Substitutions in a nanobody directed at an OmpR/PhoB-type domain

The nanobody covered a surface near the N terminus of an OmpR/PhoB-type domain-containing protein from Erysipelotrichaceae. This surface comprised a short helix, neighboring strands with exposed hydrophobic side chains, and a loop at the target's C terminus. All structures and binding effects described here were computational predictions, and none was measured experimentally.

Target sequence: MNQNLENAIVLQDGLFYDPDLEEIVFNEKKLPLTFSQQKVVRTLLDQKGAVVNRKALMQELWQTDTYISEGSLTTCVSRLRSRLKNLGMPDPIRTKKGIGYYIP

Starting nanobody sequence: QVQLQESGGGLVQAGGSLRLSCAASGTISNILEMGWYRQAPGKERELVASILFNGRIDYADSVKGRFTISRDNAKNTVYLQMNSLKPEDTAVYYCAVTLLNQRGRTERTTYWGQGTQVTVSS

The two are predicted to dock like this:
């Protein structure tokens, strides 16, 4: 039995999140997440496909004792999406325009 | 359903080499692990080698340095290159593939092949 399998989470077909290393994995390619990106991904996964509104996401990021504006949330998600694209990985995050984000 | 097709087993003299292949077919997504297990008569099935979704590899101590696992993601195929074979490597070798259920995100299903006989004569 392989103990490393215990915590892996599917984001979408073939795309995994490894919470032990805080990485997104696709075809053995690895994308280490920044702290803010970790919080976003974990919060969206915790909601099991439901849209998480922008205010709720900003509140999760605030738990780091750092003020984060709405622009900073948009930048965090945009940078994660750009990093995924640059590595040829699919983007698991969906936008509900004007409301927030989700992972289906 | 996932079906596993092993090949490459046979009879070989000690010191020889064999290469096992296992092709997975059917509805295949979210492969968490692909690997090889073996079972000698009267013994429990044991891990030989596995490769994880993130590329990490685990080998049984008894095969380190002699066996190499690899995979071809495009073909959903896992290979086991077995060099410097010994009589104690004689066993039925089974391919195993573990998938994650996308709906549950953490539910796992392991599929097993029918097995391929490897016999190493002294």
């Amino acid at each position: 039995m392989n103990q490393n399998l215990e915590n892996a989470i599917v984001l979408q077909d073939g795309l995994f999140y490894d919470p032990d290393l805080e990485e997104i994995v696709f075809n053995e390619k690895k994308l280490p997440l920044t702290f803010s990106q970790q919080k976003v991904v974990r919060t969206l996964l915790d909601q099991k496909g439901a849209v998480v509104n922008r205010k709720a996401l900003m509140q999760e990021l605030w738990q780091t004792d750092t003020y984060i504006s709405e622009g900073s949330l948009t930048t965090c998600v945009s940078r994660l999406r750009s990093r995924l694209k640059n590595l040829g990985m699919p983007d698991p995050i969906r936008t509900k325009k004007g409301i927030g984000y989700y992972i289906p | 359903q996932v079906q596993l097709q092993e090949s490459g087993g046979g009879l070989v003299q000690a010191g020889g080499s064999l290469r096992l292949s296992c092709a997975a077919s059917g509805t295949i997504s979210n492969i968490l692990e692909m690997g090889w297990y073996r079972q000698a008569p009267g013994k429990e099935r044991e891990l030989v080698a596995s490769i994880l979704f993130n590329g990490r590899i685990d080998y049984a101590d008894s095969v380190k340095g002699r066996f190499t696992i690899s995979r071809d993601n495009a073909k959903n195929t896992v290979y086991l290159q077995m060099n410097s074979l010994k009589p104690e490597d004689t066993a039925v070798y089974y391919c195993a593939v573990t998938l994650l259920n996308q709906r549950g995100r953490t539910e796992r299903t392991t599929y097993w092949g029918q097995g391929t006989q490897v016999t190493v004569s002294s």

Residues were numbered sequentially along each chain, without an antibody numbering scheme. At each step a script made substitutions in the baseline, the best nanobody found up to that point, and the variant was compared with it.

1. L32M+R105M altered CDR1 and CDR3 of the nanobody. L32 had rested on target L5, while R105 had lain against target I9 and L45 and hydrogen-bonded to the backbone of V10, L11, I103 and P104. The calculation disfavored the pair and could not place the variant reliably. Methionine lacks arginine's side-chain hydrogen-bond donors, a plausible cost, although L32M may also have contributed.

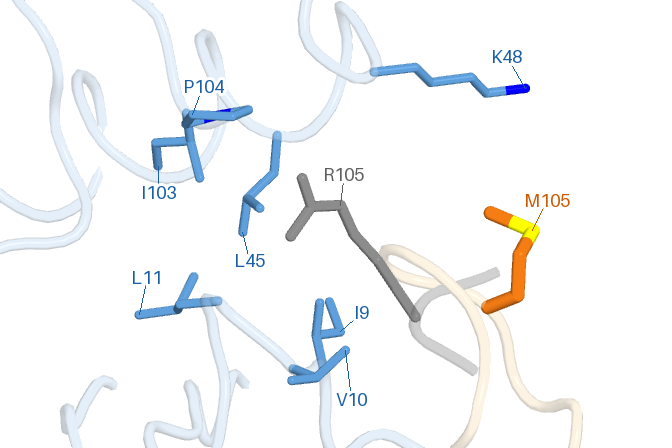
R105M, overlaid on the earlier pose, near target V10, L11, I103 and P104, with the old side chain gray, the new one orange and target residues blue. In every panel, a dashed line is a polar contact in that particular model; some don't hold up in repeat predictions, and the text doesn't count them.

2. L100M replaced a CDR3 leucine that had contacted target A8 and F16. It was favored by the calculation and became the baseline. M100 lay against target A8, I9 and V10, suggesting that a longer, unbranched side chain followed this hydrophobic strand more closely.

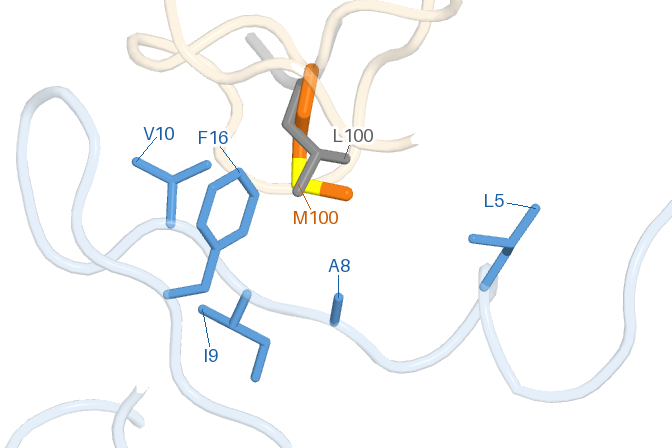
L100M beside target A8, I9, V10 and F16.

3. N30Y+L52Y+Q102Y put a tyrosine in each CDR. N30 had touched target V10 and hydrogen-bonded to the G14 backbone, L52 had contacted target L5, and Q102 had met target V10, Q12 and D13. The combination was strongly disfavored, and no dependable complex emerged. Added rings may have crowded the target's Q12–G14 turn, but no single tyrosine could be blamed.

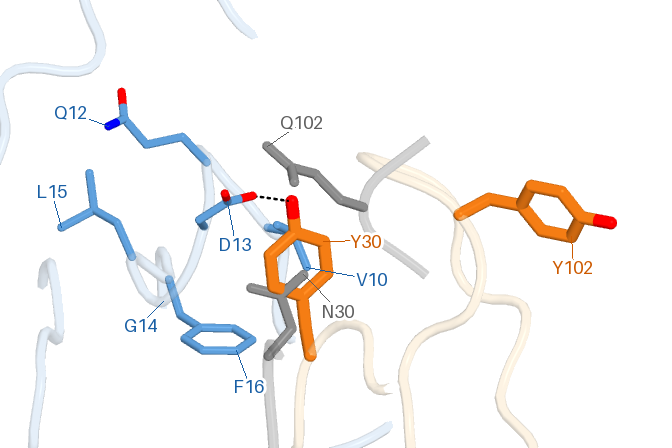
N30Y and Q102Y around target V10, Q12, D13 and G14.

4. E33R+G55S reversed the charge of a CDR1 residue lying against target L5 and enlarged a CDR2 glycine that grazed target E28. The calculation disfavored this variant. Its placement was uncertain, leaving open whether the new charge or the loss of glycine's backbone freedom was responsible.

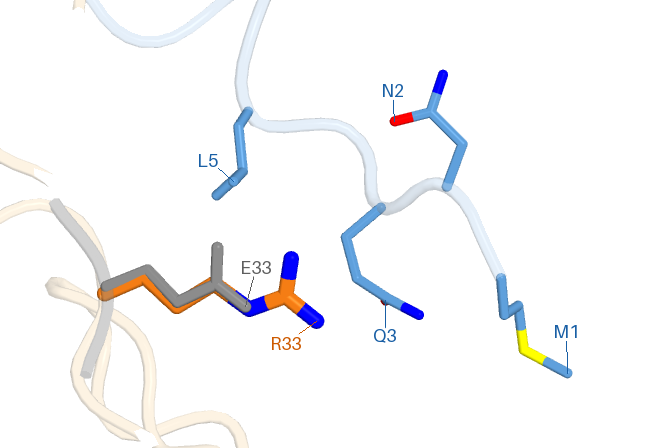
E33R near target N2, Q3 and L5.

5. N30S+E33R paired the same charge reversal beside target L5 with a shortening of N30, which had contacted target V10 and G14. The calculation was essentially indifferent, and the baseline stood. S30 retained the hydrogen bond to the G14 backbone and touched target F16, while R33 still rested on L5. A small polar residue thus seemed adequate at position 30, and arginine tolerable at 33, casting suspicion on G55S in step 4.

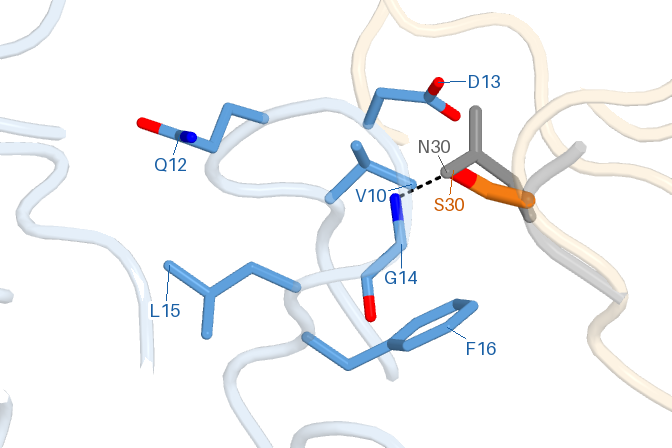
N30S beside target V10, G14 and F16.

6. N30P+L32Y+L52M changed the asparagine bonded to target G14 and both leucines bordering target L5. The variant was heavily disfavored by the calculation, with no trustworthy binding arrangement. Proline cannot donate the hydrogen bond that asparagine and serine had supplied, which offered one explanation alongside the added bulk at position 32.

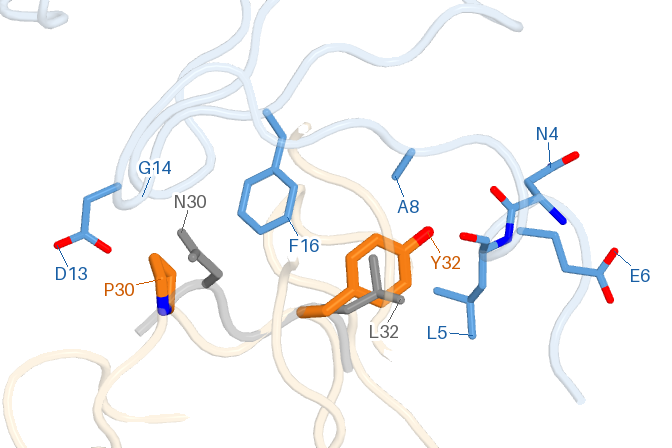
N30P and L32Y, overlaid on the earlier pose, with target L5, G14 and F16.

7. F53Y+N54Y+R56V remodeled CDR2. F53 had sat against target A8, F16, D18 and V25, N54 had touched V25, and R56 had no consistent partner. The calculation strongly disfavored the set and gave no reliable complex. Adjacent tyrosines may have been too large for the space over target V25, though their effects were not separated from that of R56V.

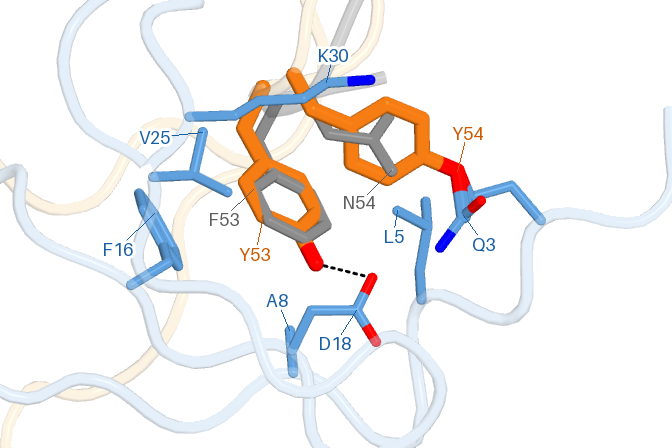
F53Y and N54Y near target F16, D18 and V25.

8. I31M+L32F+R105L involved I31, which brushed target F16; L32, on target L5; and R105, which contacted target I9 and bonded to the backbone of V10, L11 and P104. These substitutions were disfavored by a wide margin, and the nanobody's position was unresolved. As in step 1, a nonpolar residue at 105 may have left target carbonyls without partners, but position 32 had again changed too.

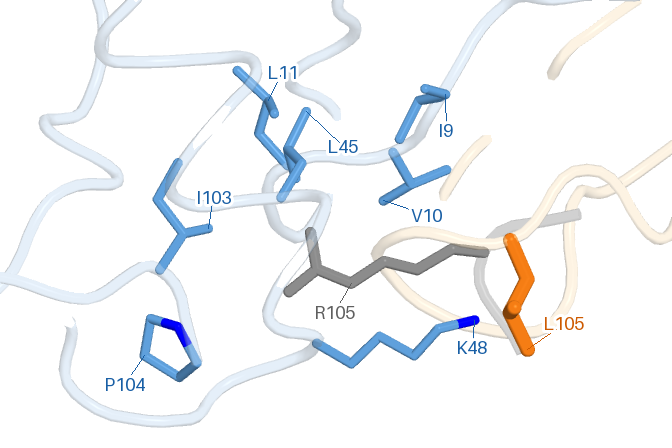
R105L among target I9, V10, L11 and P104.

9. L32R+D58N placed a charge where the leucine had met target L5 and neutralized a CDR2 aspartate in marginal contact with target N2. The pair was disfavored, and its contacts could not be assigned with confidence. Burying a charged group against L5 would be costly, although D58N was not tested alone.

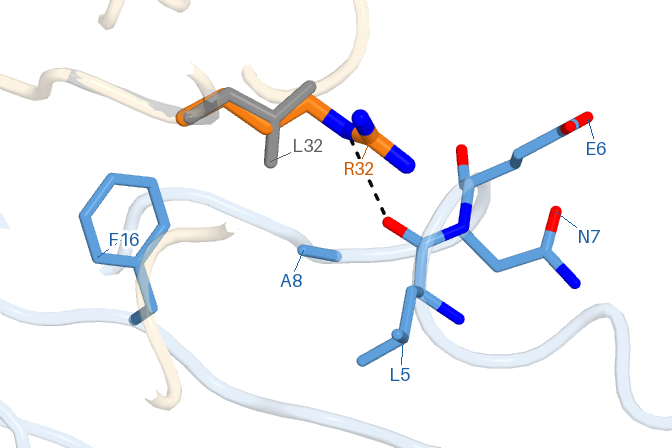
L32R beside target L5, E6 and A8.

10. E33S+Q102P+R108K changed E33, on target L5; Q102, against target V10, Q12 and D13; and R108 in CDR3, which touched target L5 and E6 and hydrogen-bonded to the backbone of both. The calculation disfavored the combination. S33 had no stable contact, P102 only skimmed V10, and K108 held E6 but not L5. The interface had thinned at every substituted site, so the cost could have been shared.

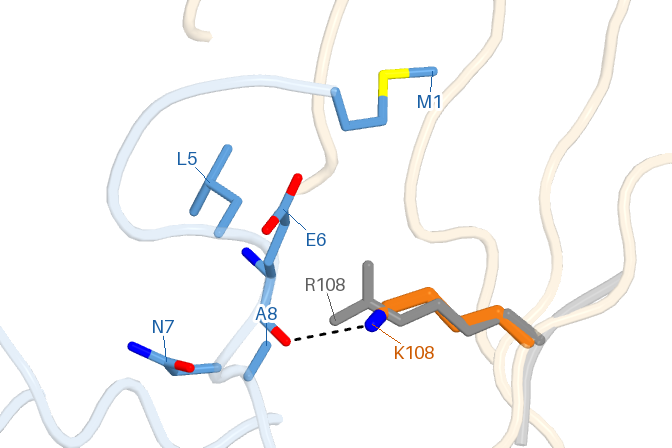
R108K next to target L5 and E6.

11. E33Q+R56Q+R108N neutralized the glutamate beside target L5, an arginine without a regular partner, and the arginine bonded to target L5 and E6. This variant was strongly disfavored and could not be positioned with any certainty. Asparagine was perhaps too short to reach the helix backbone from position 108.

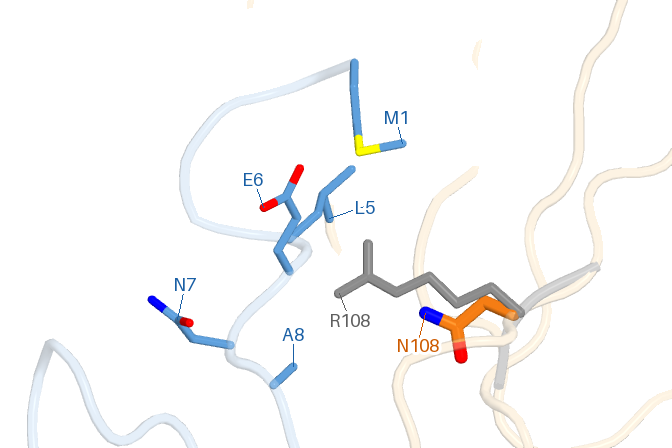
R108N, overlaid on the earlier pose, near target L5 and E6.

12. R105N+R108Y replaced both CDR3 arginines that bonded to target backbone, the first at V10, L11 and P104, the second at L5 and E6. The calculation weighed heavily against the pair, and no credible complex was obtained. Both replacements could donate hydrogen bonds, so polarity alone appeared insufficient without arginine's reach or charge.

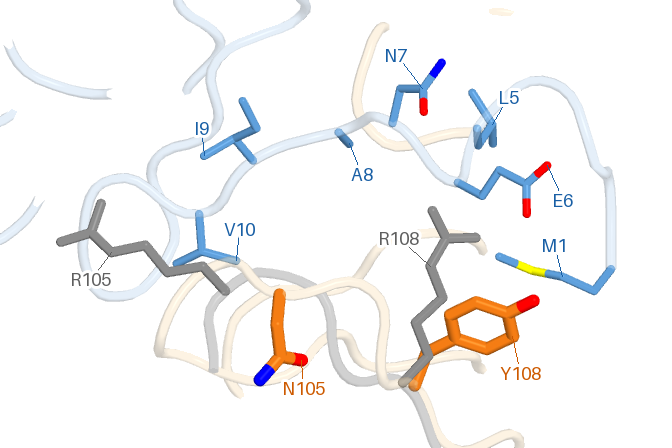
R105N and R108Y along target L5, E6, I9 and V10.

13. L32W+L52F+F53I enlarged the two leucines on target L5 and removed the ring lying against target A8, F16, D18 and V25. The set was strongly disfavored by the calculation, and its binding mode remained undefined. All the replacements were hydrophobic, which suggested a problem of shape, such as crowding by W32 or a gap left by I53.

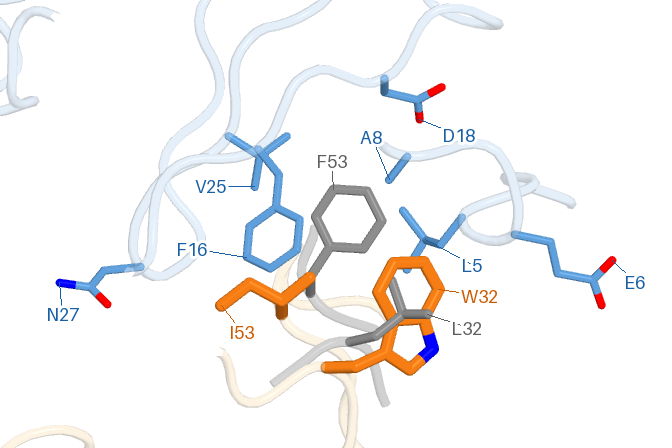
F53I and L32W near target L5, A8, F16 and V25.

14. I51Q+R105Q+R108G combined a change at I51, a CDR2 residue just reaching target E28, with removal of the arginines bonded to the target's strand, C terminus and helix. Here too the variant was greatly disfavored, with no reliable placement. Glycine offered no side chain to the helix and glutamine fewer donors than arginine, either of which could have mattered.

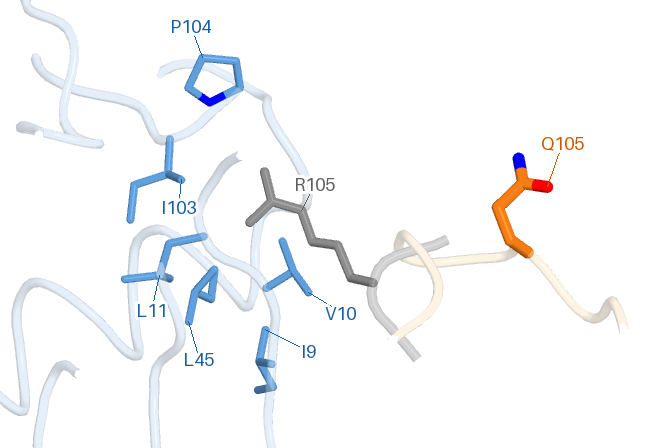
R105Q, overlaid on the earlier pose, with target V10, L11, I103 and P104.

15. R108L altered only the arginine that touched and hydrogen-bonded to target L5 and E6. The calculation strongly disfavored it and yielded no convincing complex. This isolated position 108 as important, most likely because carbonyls at the end of a helix suit a long, positively charged donor, which leucine cannot imitate.

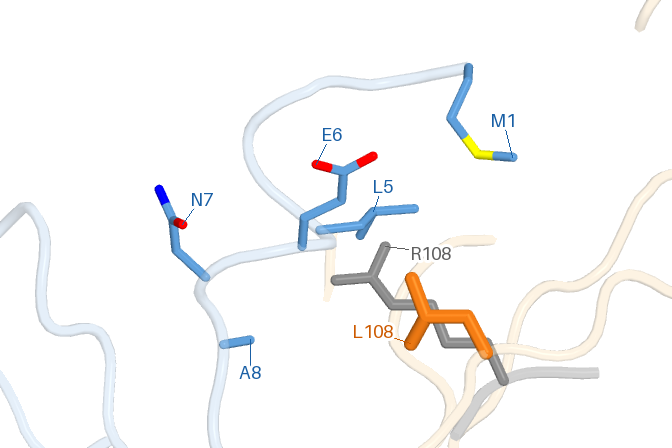
R108L beside target L5, E6 and N7.

16. E33K+F53Y reversed the charge next to target L5 and added a hydroxyl to the ring contacting target A8, F16, D18 and V25. The pair was favored by the calculation and carried forward. K33 formed a salt bridge with target E6, while Y53 kept A8, F16 and V25 and hydrogen-bonded to D18. Elsewhere, binder R56 reached target L5, R105 regained target L45 and I103, and M100 lost target I9. Both substitutions plausibly complemented acidic groups, though charge alone seemed insufficient, since R33 had made no such bridge in step 5. F53Y by itself was probably not the difficulty in step 7.

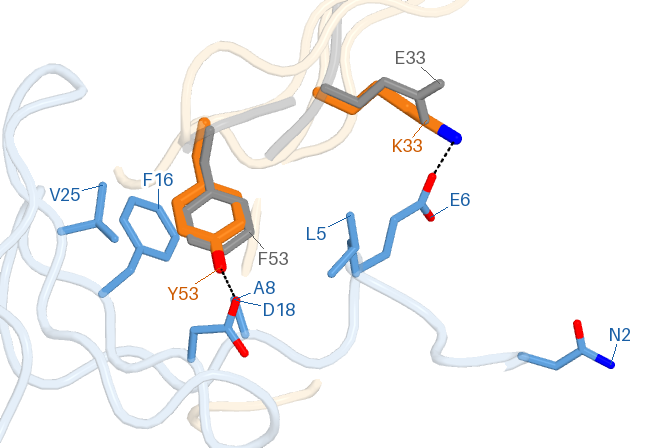
F53Y and E33K with target E6, F16, D18 and V25.

17. T106R lengthened a CDR3 residue that had only brushed target A8 and I9. The calculation disfavored it. R106 found no lasting partner; binder K33 and L52 lost their contacts with target E6, including the salt bridge, while L32 gained one with target L5. The arginine appeared to have disturbed the fit indirectly.

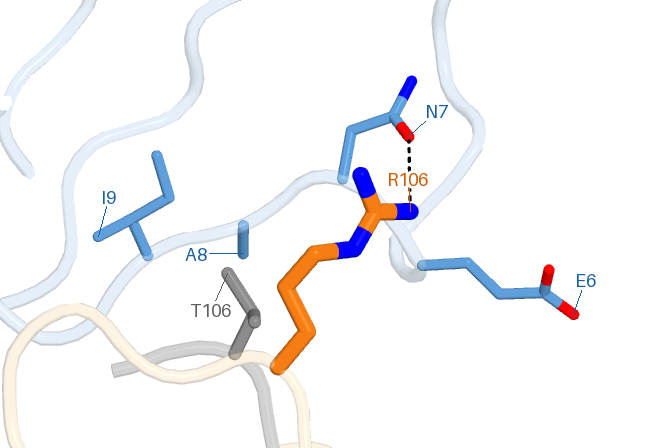
T106R near target A8 and I9.

18. L52Y+R56T+R108K surrounded the target helix. L52 had contacted target L5 and E6, R56 had touched L5, and R108 by then held E6 through both a backbone hydrogen bond and a salt bridge. The calculation favored the combination, which became the baseline. Y52 rested on L5 and hydrogen-bonded to E6, T56 kept L5, and K108 preserved the arginine's interactions. Binder N30 no longer touched target F16, and K33 lost its close packing against E6. The new tyrosine bond was a plausible but unisolated source of the gain. L52Y and R108K had appeared in steps 3 and 10, so their value evidently depended on the surrounding substitutions.

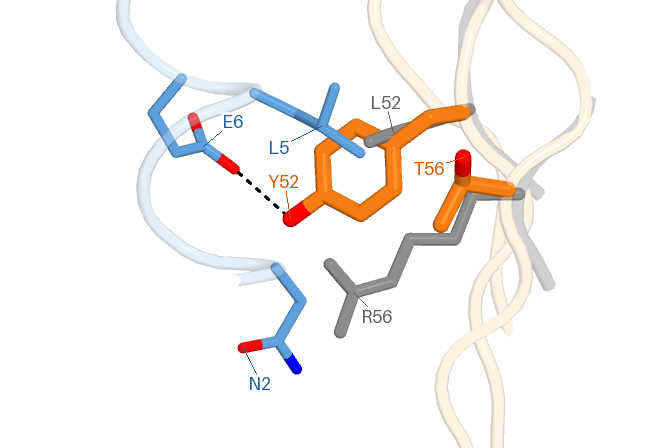
L52Y and R56T beside target N2, L5 and E6.

19. N101S shortened a CDR3 residue that had no persistent contact with the target. It was favored by the calculation and retained. S101 made only glancing contact with target V10, so the contacts did not explain the gain.

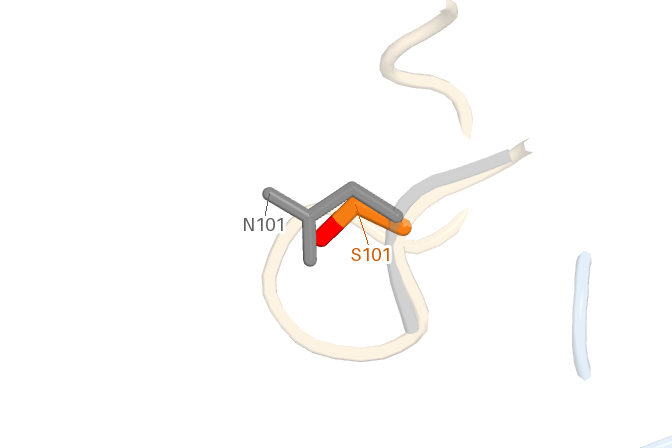
N101S, with no target residue close enough to be drawn.

The best design overall was that of step 19, carrying E33K+L52Y+F53Y+R56T+L100M+N101S+R108K. It was strongly favored over the starting nanobody, and its interface was predicted with confidence.

Final nanobody sequence: QVQLQESGGGLVQAGGSLRLSCAASGTISNILKMGWYRQAPGKERELVASIYYNGTIDYADSVKGRFTISRDNAKNTVYLQMNSLKPEDTAVYYCAVTLMSQRGRTEKTTYWGQGTQVTVSS

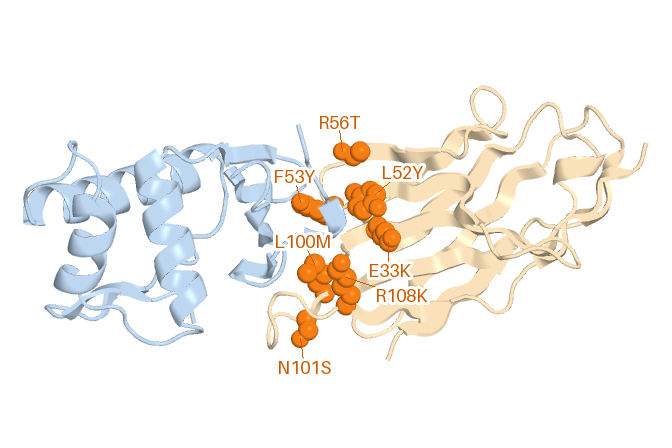
The final complex, with the target pale blue, the nanobody pale orange and side chains that differ from the start as orange spheres.

Taken together, the predictions favored a binder that covered the target's hydrophobic patch and supplied hydrogen-bond donors around it. An aromatic ring at binder position 53 covered target L5, A8, F16 and V25, and a flexible methionine at 100 covered A8, V10 and F16. Y53's bond to target D18 was absent from the final model and was therefore a less secure feature. Target E6 was met by binder K33, Y52 and K108, with position 108 calling for a long cationic side chain, either arginine or lysine. Binder R105 linked the target backbone at V10 and L11 to that at I103 and P104. At the margins, a small polar residue at binder position 30 bonded to target G14, binder Q102 bonded to the backbone of target D13, and framework R71 paired with target E28.

The predictions argued most directly against leucine at binder position 108 and arginine at 106. Every variant that replaced binder R105 or L32 was also disfavored, as were those with tyrosine or proline at 30 or 102, or tyrosine at 54. Those substitutions were only ever made in combination, so the case for avoiding each was less certain.